The target is phage tail assembly chaperone G from Eubacteriales, or possibly one domain of it. The site is a largely helical surface with an adjoining loop, mixing hydrophobic, polar and charged side chains. The binder is an 82-residue miniprotein that meets it mainly through its third and fourth helices.

Target sequence: MKIKLNIDNKEKIFYLKKVKGSLYRRFLEIQQILIDSENSEKGYGLEHFDMMVTFICQAFNNQFTENELLDDIGADEITLKFYEIAKFVSDKTAEGMKRISKN

Starting binder: SPLQEAFVRAIVEGDEGEARRLARRLASTESDAEELLRRAQRLLKHIARYFDDVERAVDVGLIFFPRLYENFTPEMARAAAQ

This is the structural model for those sequences.
């Protein structure tokens, strides 16, 4: 998994290679929060977007700041990238669980 | 599950009739089916807005929907109806 950002007029490429336990735990927390937001009193809003931004930075080991991310890519691209990373994290974890449950 | 996959696909594709029919198979009561459909539509249509490719939207939806379904209870459905 990679992300390409323009930082200081230079194109840089960052990689997500290893899904650490802390990243997986955060994914599970955000997954539950997004599902809970379907309750009528809150819905989707700014706080969910900010969580996505922070999660993207965490996924790439904070090699870029939230401002560097926000200054380069569009708001819809933030949400898209979040869902792409979520799928990557889920797929990597599901592969391990499938092997255990196969017996 | 195949039933959950069909439900997610129906919502992403915008097939309301199929989605409503499958919600009735996934839930125990008509009230629960209506609430499940409402919650799933909010989640999956939000996801689908960001993808041009239906298959990508379904793939991502299948990461989130099973968790929503596992958390779904008669108490949550009743509270949301109030």
């Amino acid at each position: 998994m990679k992300i390409k950002l323009n930082i200081d007029n230079k194109e840089k490429i960052f990689y997500l290679k290893k899904v650490k336990g802390s990243l997986y735990r955060r994914f599970l927390e955000i997954q539950q929060i997004l599902i809970d937001s379907e309750n009528s009193e809150k819905g989707y809003g700014l706080e969910h977007f900010d969580m996505m931004v922070t999660f993207i930075c965490q996924a790439f080991n904070n090699q870029f700041t939230e401002n560097e991310l926000l200054d380069d890519i569009g708001a819809d691209e933030i949400t898209l990238k979040f869902y792409e990373i979520a799928k990557f994290v889920s797929d990597k974890t599901a592969e391990g669980m499938k092997r255990i449950s196969k017996n | 599950s195949p039933l959950q996959e069909a439900f997610v696909r129906a919502i992403v594709e915008g097939d309301e009739g199929e989605a409503r029919r499958l919600a009735r198979r996934l839930a125990s009561t008509e009230s629960d089916a209506e609430e499940l459909l409402r919650r799933a539509q909010r989640l999956l249509k939000h996801i689908a807005r960001y993808f041009d490719d239906v298959e990508r939207a379904v793939d991502v939806g299948l990461i989130f929907f099973p968790r929503l379904y596992e958390n779904f209870t008669p108490e949550m459905a009743r509270a949301a109806a109030q």

All structures and binding outcomes here are computational estimates, and none has been measured. Each candidate modifies the current lead, initially the starting binder, and is compared with it. Residues belong to the binder unless marked as the target's.

The first candidate changes Arg56 to Val, Ile63 to Leu and Arg67 to Leu, all in the fourth helix, and the modelled interface deteriorates sharply. In the lead, Arg56 forms a salt bridge with target Glu84, Ile63 lies against target Lys87 and Ser90, and Arg67 hydrogen-bonds to target Gln32. Leucine cannot supply that side-chain bond, but the candidate has no reliable placement on the target, and the cause cannot be narrowed to one change.

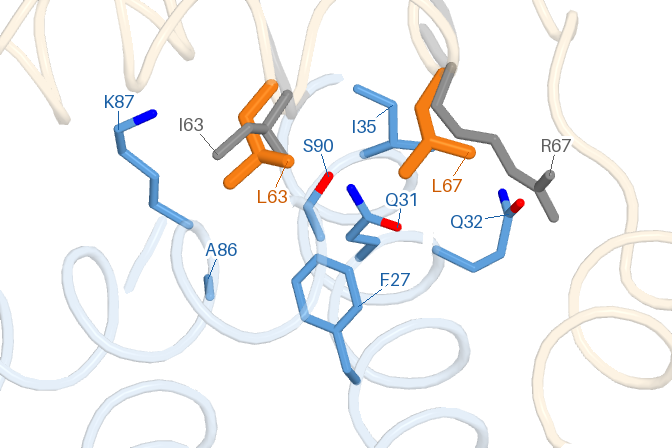
Ile63 to Leu and Arg67 to Leu near target Gln31, Gln32, Ile35 and Lys87, with old side chains gray, new ones orange and target residues blue. Dashes in these pictures mark polar contacts in a single prediction; the text goes by what most predictions agree on, which may be fewer bonds.

Next, Arg39 and Arg42 in the third helix both change to Asn, and Ile63 to Gln. The modelled interface deteriorates greatly, leaving the binding position uncertain. Arg39 had rested against target Glu38, while Arg42 hydrogen-bonded to its backbone. The short, neutral asparagines may fail to reach this acidic residue, and glutamine makes a hydrophobic contact point polar.

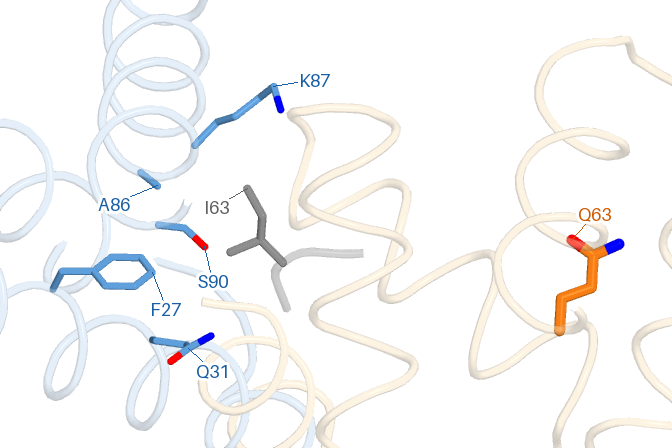
Ile63 to Gln, overlaid on the earlier design's pose, near target Gln31, Lys87 and Ser90.

With Leu43 to Ile in the third helix and Asn71 to Gln in the fourth, the modelled interface improves greatly. Position 43 shifts its packing from target Glu38 to target Leu34, a more natural partner for a hydrocarbon side chain. The longer Gln71 keeps the hydrogen bond to target Gln32, and Arg67 gains one to the backbone of target Leu28. These subtle changes may seat the helices better, although their contributions cannot be separated. Both are carried forward in the new lead.

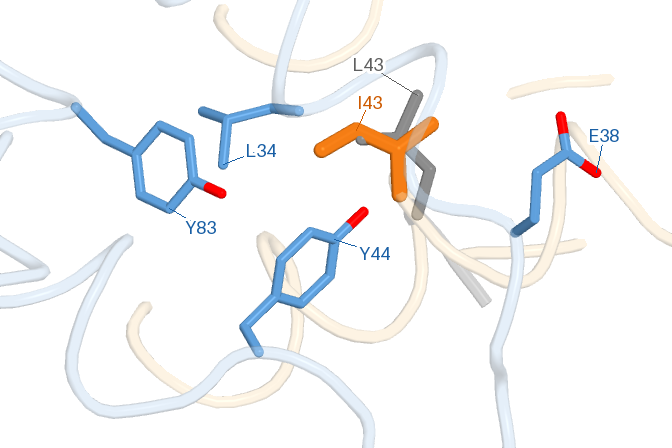
Leu43 to Ile beside target Leu34, Glu38, Tyr44 and Tyr83.

Changing Phe64 to Trp in the fourth helix leaves the modelled interface about as good as before. Phenylalanine contacts target Gln31, Leu34, Ile35 and Tyr83. The larger ring keeps these neighbors and also reaches target Phe27, Phe82 and Ala86, while Ile43 picks up target Ile35 and Glu38. There is evidently room for tryptophan, but the extra contact brings no clear benefit, and the current lead keeps Phe64.

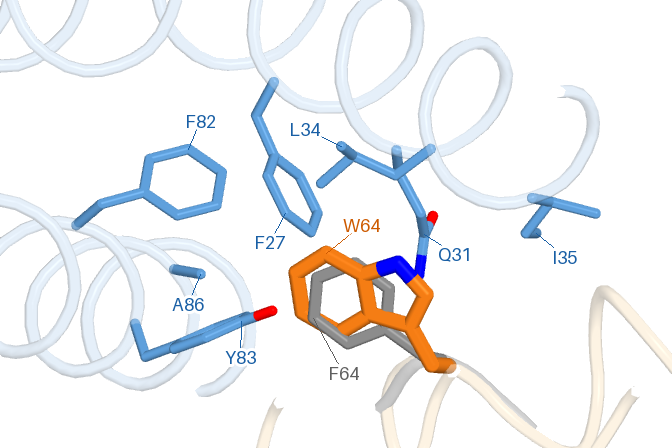
Phe64 to Trp among target Phe27, Leu34, Ile35, Phe82 and Tyr83.

The combination of Arg42 to Gly, Tyr50 to Leu and Ile63 to Thr makes the modelled interface deteriorate severely. Glycine loses the hydrogen bonds to the backbone of target Ser37 and Glu38 and only grazes the latter. Leu50, in the third helix, keeps target Thr79 but exchanges target Asp76 for Tyr83. Thr63 retains a backbone hydrogen bond to target Gln31, yet leaves target Lys87 and Ser90 for Phe27. Elsewhere, the hydrogen bonds from His46 to target Tyr83 and from Arg67 to target Leu28 disappear, as does the contact of Phe64 with target Ile35. The smaller side chains seem to loosen the whole interface.

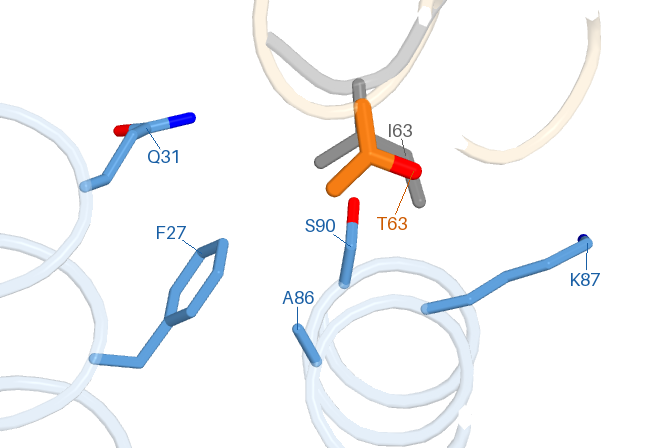
Ile63 to Thr near target Phe27, Gln31, Lys87 and Ser90.

When Ile47 in the third helix alone changes to Trp, the modelled interface deteriorates sharply. Isoleucine sits against target Tyr83, whereas the tryptophan candidate cannot be docked with confidence. A plausible reading is that this space is closely fitted to isoleucine's shape.

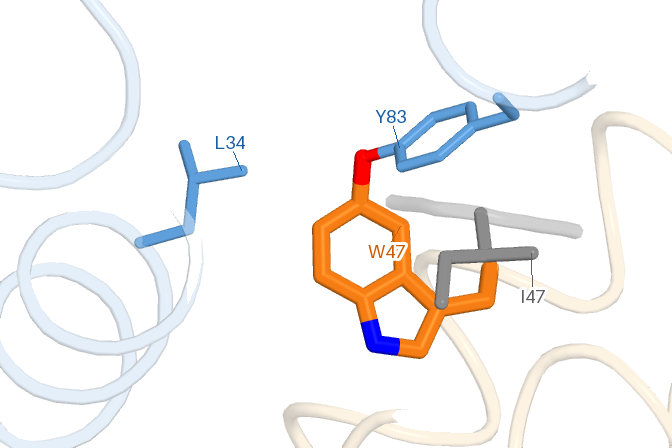
Ile47 to Trp beside target Leu34 and Tyr83.

Another candidate joins Ile47 to Trp with Arg56 to Ala and Arg67 to Phe. Again the modelled interface deteriorates greatly, with no dependable bound arrangement. Alanine cannot form the salt bridge to target Glu84, and phenylalanine cannot reproduce arginine's hydrogen bonds to target Leu28, Gln31 and Gln32. Since Trp47 is damaging by itself, however, the result says little about the other two changes.

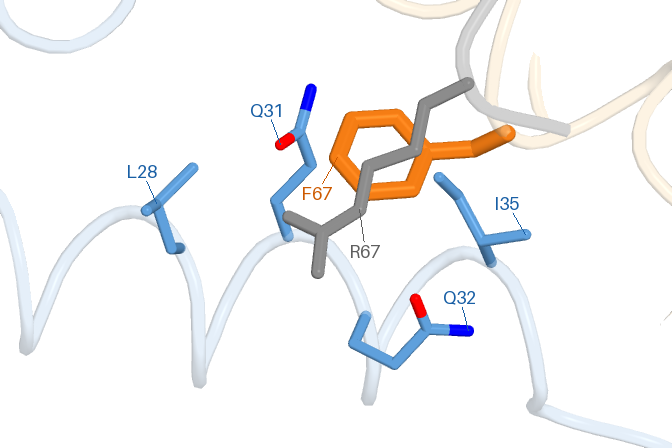
Arg67 to Phe, superimposed on the earlier design's pose, near target Leu28, Gln31, Gln32 and Ile35.

Phe51 to Tyr is then paired with Ile63 to Thr, and the modelled interface deteriorates heavily. Phe51, in the loop between the two helices, normally lies on target Leu80 and Tyr83. Each change introduces a hydroxyl into a nonpolar side chain, which can be costly if it is buried without a partner. That remains conjecture, because the candidate's orientation is unresolved.

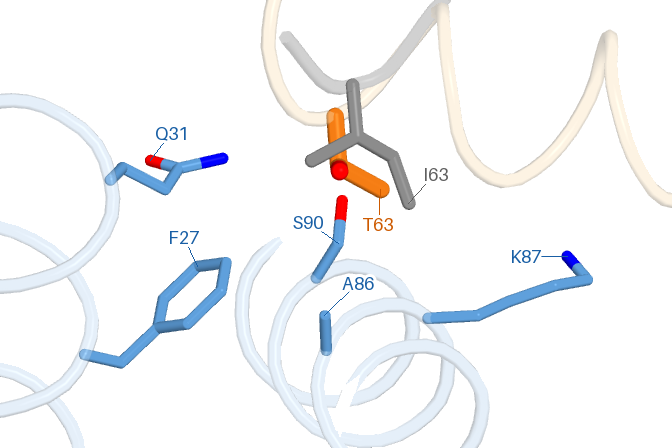
Ile63 to Thr with target Phe27, Gln31, Ala86, Lys87 and Ser90.

For Phe64 to Leu with Arg67 to Glu, the modelled interface deteriorates markedly, and no trustworthy complex emerges. Leucine offers less surface than the ring that lay among target Leu34, Ile35 and Tyr83. Glutamate is shorter than arginine, oppositely charged and unable to donate its hydrogen bonds to target Leu28, Gln31 and Gln32. Either loss could matter.

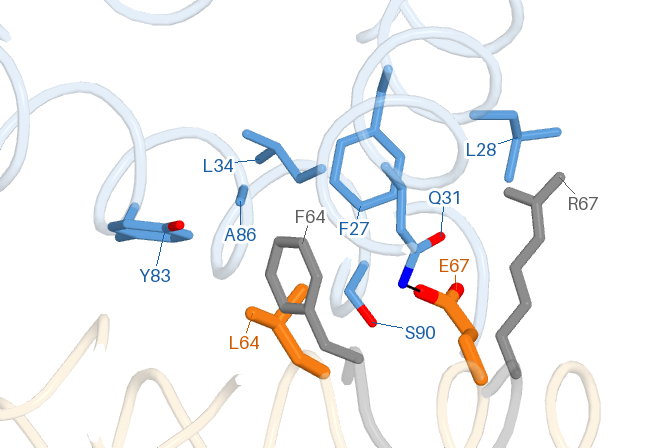
Arg67 to Glu and Phe64 to Leu near target Leu28, Gln31, Leu34 and Tyr83.

Changing Asp59 to Gln and Phe64 to Glu, both in the fourth helix, also makes the modelled interface deteriorate greatly. Glutamine removes a negative charge that lay against target Lys87, and glutamate brings one into the largely hydrophobic surroundings of position 64. Burying a carboxylate is the likelier penalty, though the model gives no firm geometry to check.

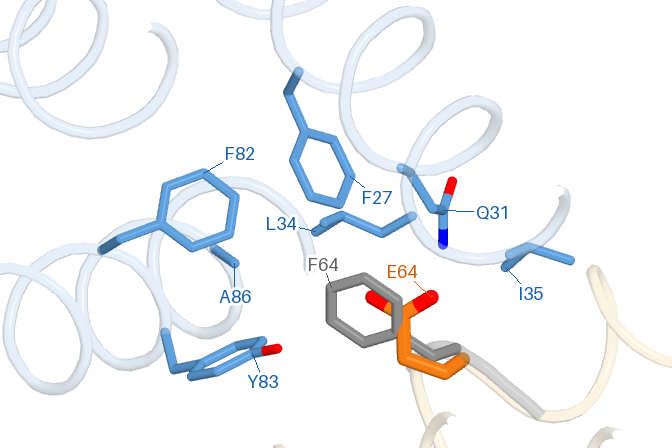
Phe64 to Glu, laid over the earlier design's pose, among target Phe27, Leu34, Ile35, Phe82 and Tyr83.

The next candidate carries Tyr50 to Thr, Asp59 to Glu and Phe64 to Val. Its modelled interface deteriorates severely, and its placement is unreliable. Glutamate preserves the charge beside target Lys87, but the other changes remove the rings that covered target Asp76 and Thr79 and nestled beside target Ile35. Small replacements probably leave these surfaces underfilled.

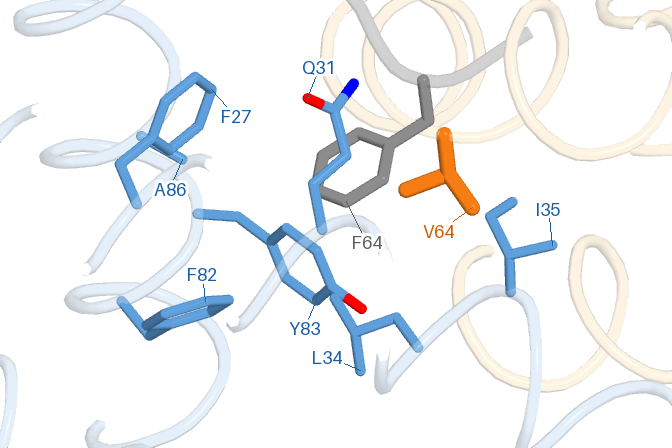
Phe64 to Val among target Gln31, Leu34, Ile35 and Tyr83.

With only His46 to Leu, in the third helix, the modelled interface deteriorates sharply. Histidine touches target Tyr44 and Tyr83 and hydrogen-bonds to the latter. Leucine has similar bulk but neither a flat ring nor polar side-chain atoms, and no convincing binding mode remains. The position appears to need histidine's shape, its hydrogen bond, or both.

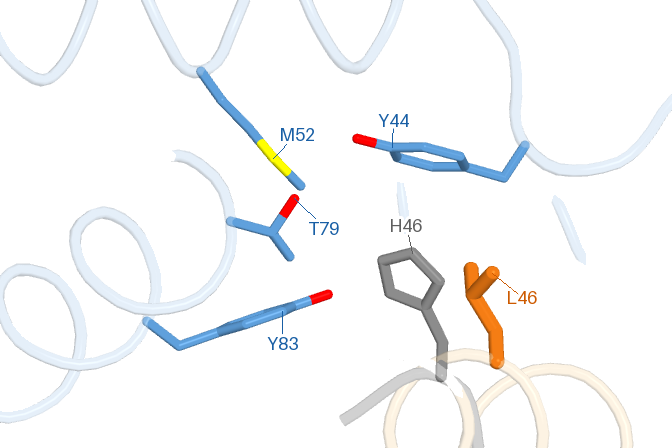
His46 to Leu near target Tyr44, Met52, Thr79 and Tyr83.

Ile47 to Phe, Tyr50 to Ser and Leu68 to Val come together, and the modelled interface deteriorates greatly. Phenylalanine alters the shape presented to target Tyr83, serine removes the ring from target Asp76 and Thr79, and valine shortens the fourth-helix side chain that met target Ile35. With the complex poorly defined, their effects cannot be told apart.

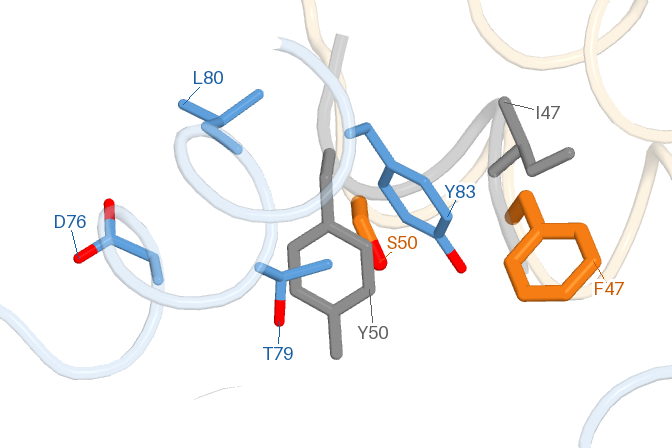
Tyr50 to Ser and Ile47 to Phe beside target Asp76, Thr79, Leu80 and Tyr83.

Ile47 to Leu is then tried alone, and the modelled interface deteriorates steeply, with no secure placement. Leucine is isoleucine's isomer, branching one carbon farther from the backbone. Size alone therefore cannot explain the sensitivity of this position, and the fit against target Tyr83, or within the binder, probably depends on exact shape.

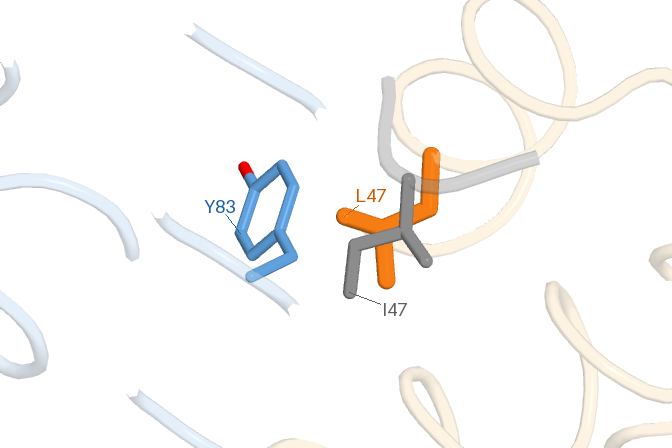
Ile47 to Leu beside target Tyr83.

Combining Arg56 to Glu, Phe64 to Trp and Pro66 to Arg in the fourth helix improves the modelled interface. Trp64 again reaches target Phe27, Phe82 and Ala86, though it no longer touches target Leu34. Glu56 gives up the salt bridge to target Glu84, which thus proves dispensable here, and position 66 makes no lasting target contact before or after. Elsewhere, Arg38 gains a salt bridge to target Glu41, Arg39 meets target Asn39, and Ile43 contacts target Ile35 while Leu68 loses it. Tryptophan alone made little difference, so the gain presumably involves the other changes, perhaps through replacing a proline within a helix. All three pass into the current lead.

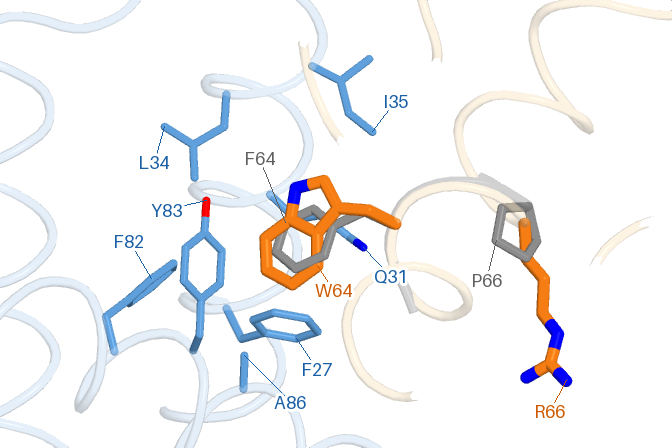
Phe64 to Trp and Pro66 to Arg, with target Phe27, Gln31, Ile35, Phe82 and Tyr83.

After Pro74 to Asp, farther along the fourth helix, the modelled interface improves again. Neither residue holds a persistent contact with the target, so contacts do not explain the gain. An effect on the binder's conformation or overall charge is possible. Asp74 joins the current lead.

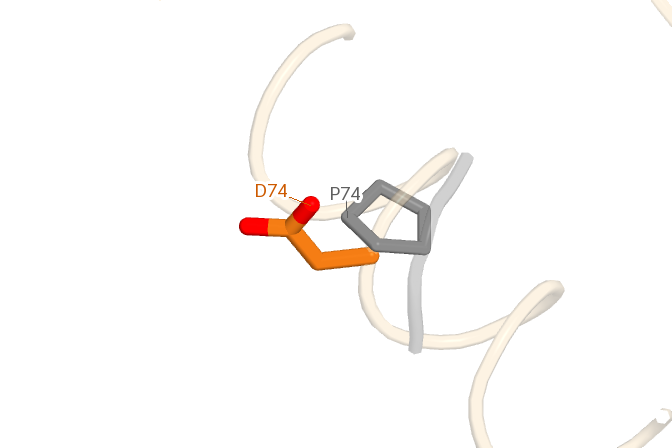
Pro74 to Asp, with no target residue near enough to be drawn.

Changing Phe51 to Lys makes the modelled interface deteriorate greatly. Lysine still touches target Leu80 but loses target Tyr83. A flexible, charged chain is apparently a poor substitute for a nonpolar ring on this patch, and Phe51 stays.

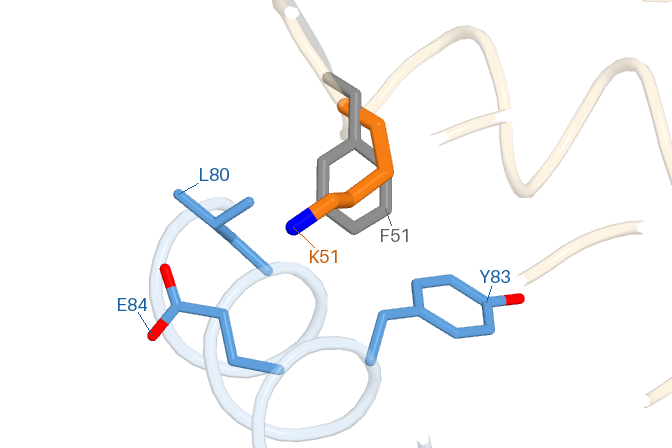
Phe51 to Lys near target Leu80, Tyr83 and Glu84.

The best design overall carries Ile43, Glu56, Trp64, Arg66, Gln71 and Asp74. Its interface is predicted with confidence and is far better than the starting one.

Final binder: SPLQEAFVRAIVEGDEGEARRLARRLASTESDAEELLRRAQRILKHIARYFDDVEEAVDVGLIWFRRLYEQFTDEMARAAAQ

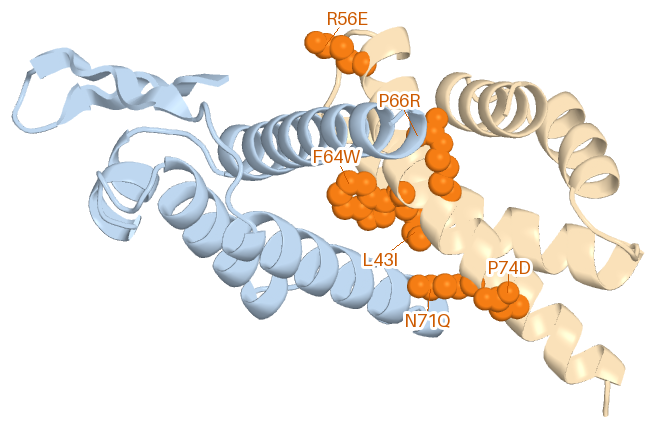
The whole final complex, with the target pale blue, the binder pale orange and side chains that differ from the start as orange spheres.

For this target, the predictions favor a close fit around its Tyr83. The clearest preferences are hydrogen-bonding His46, β-branched Ile47 and nonpolar, aromatic Phe51, each sensitive to a single change. Position 64 suits a large ring, either Phe or Trp. Evidence from combined changes also supports keeping aromatic Tyr50 and hydrophobic Ile63, and pairing Ile43 with Gln71. Around this core, the models favor long hydrogen-bond donors: Arg42 toward target Glu38, and Arg67 and Gln71 toward target Gln32. Replacing the prolines at 66 and 74 is compatible with a better predicted interface, and the salt bridge from position 56 is optional. The predictions argue against reshaping Ile47, shrinking the aromatic side chains, removing the hydrogen bonds of His46 or Arg67, and placing charge at position 51 or 64.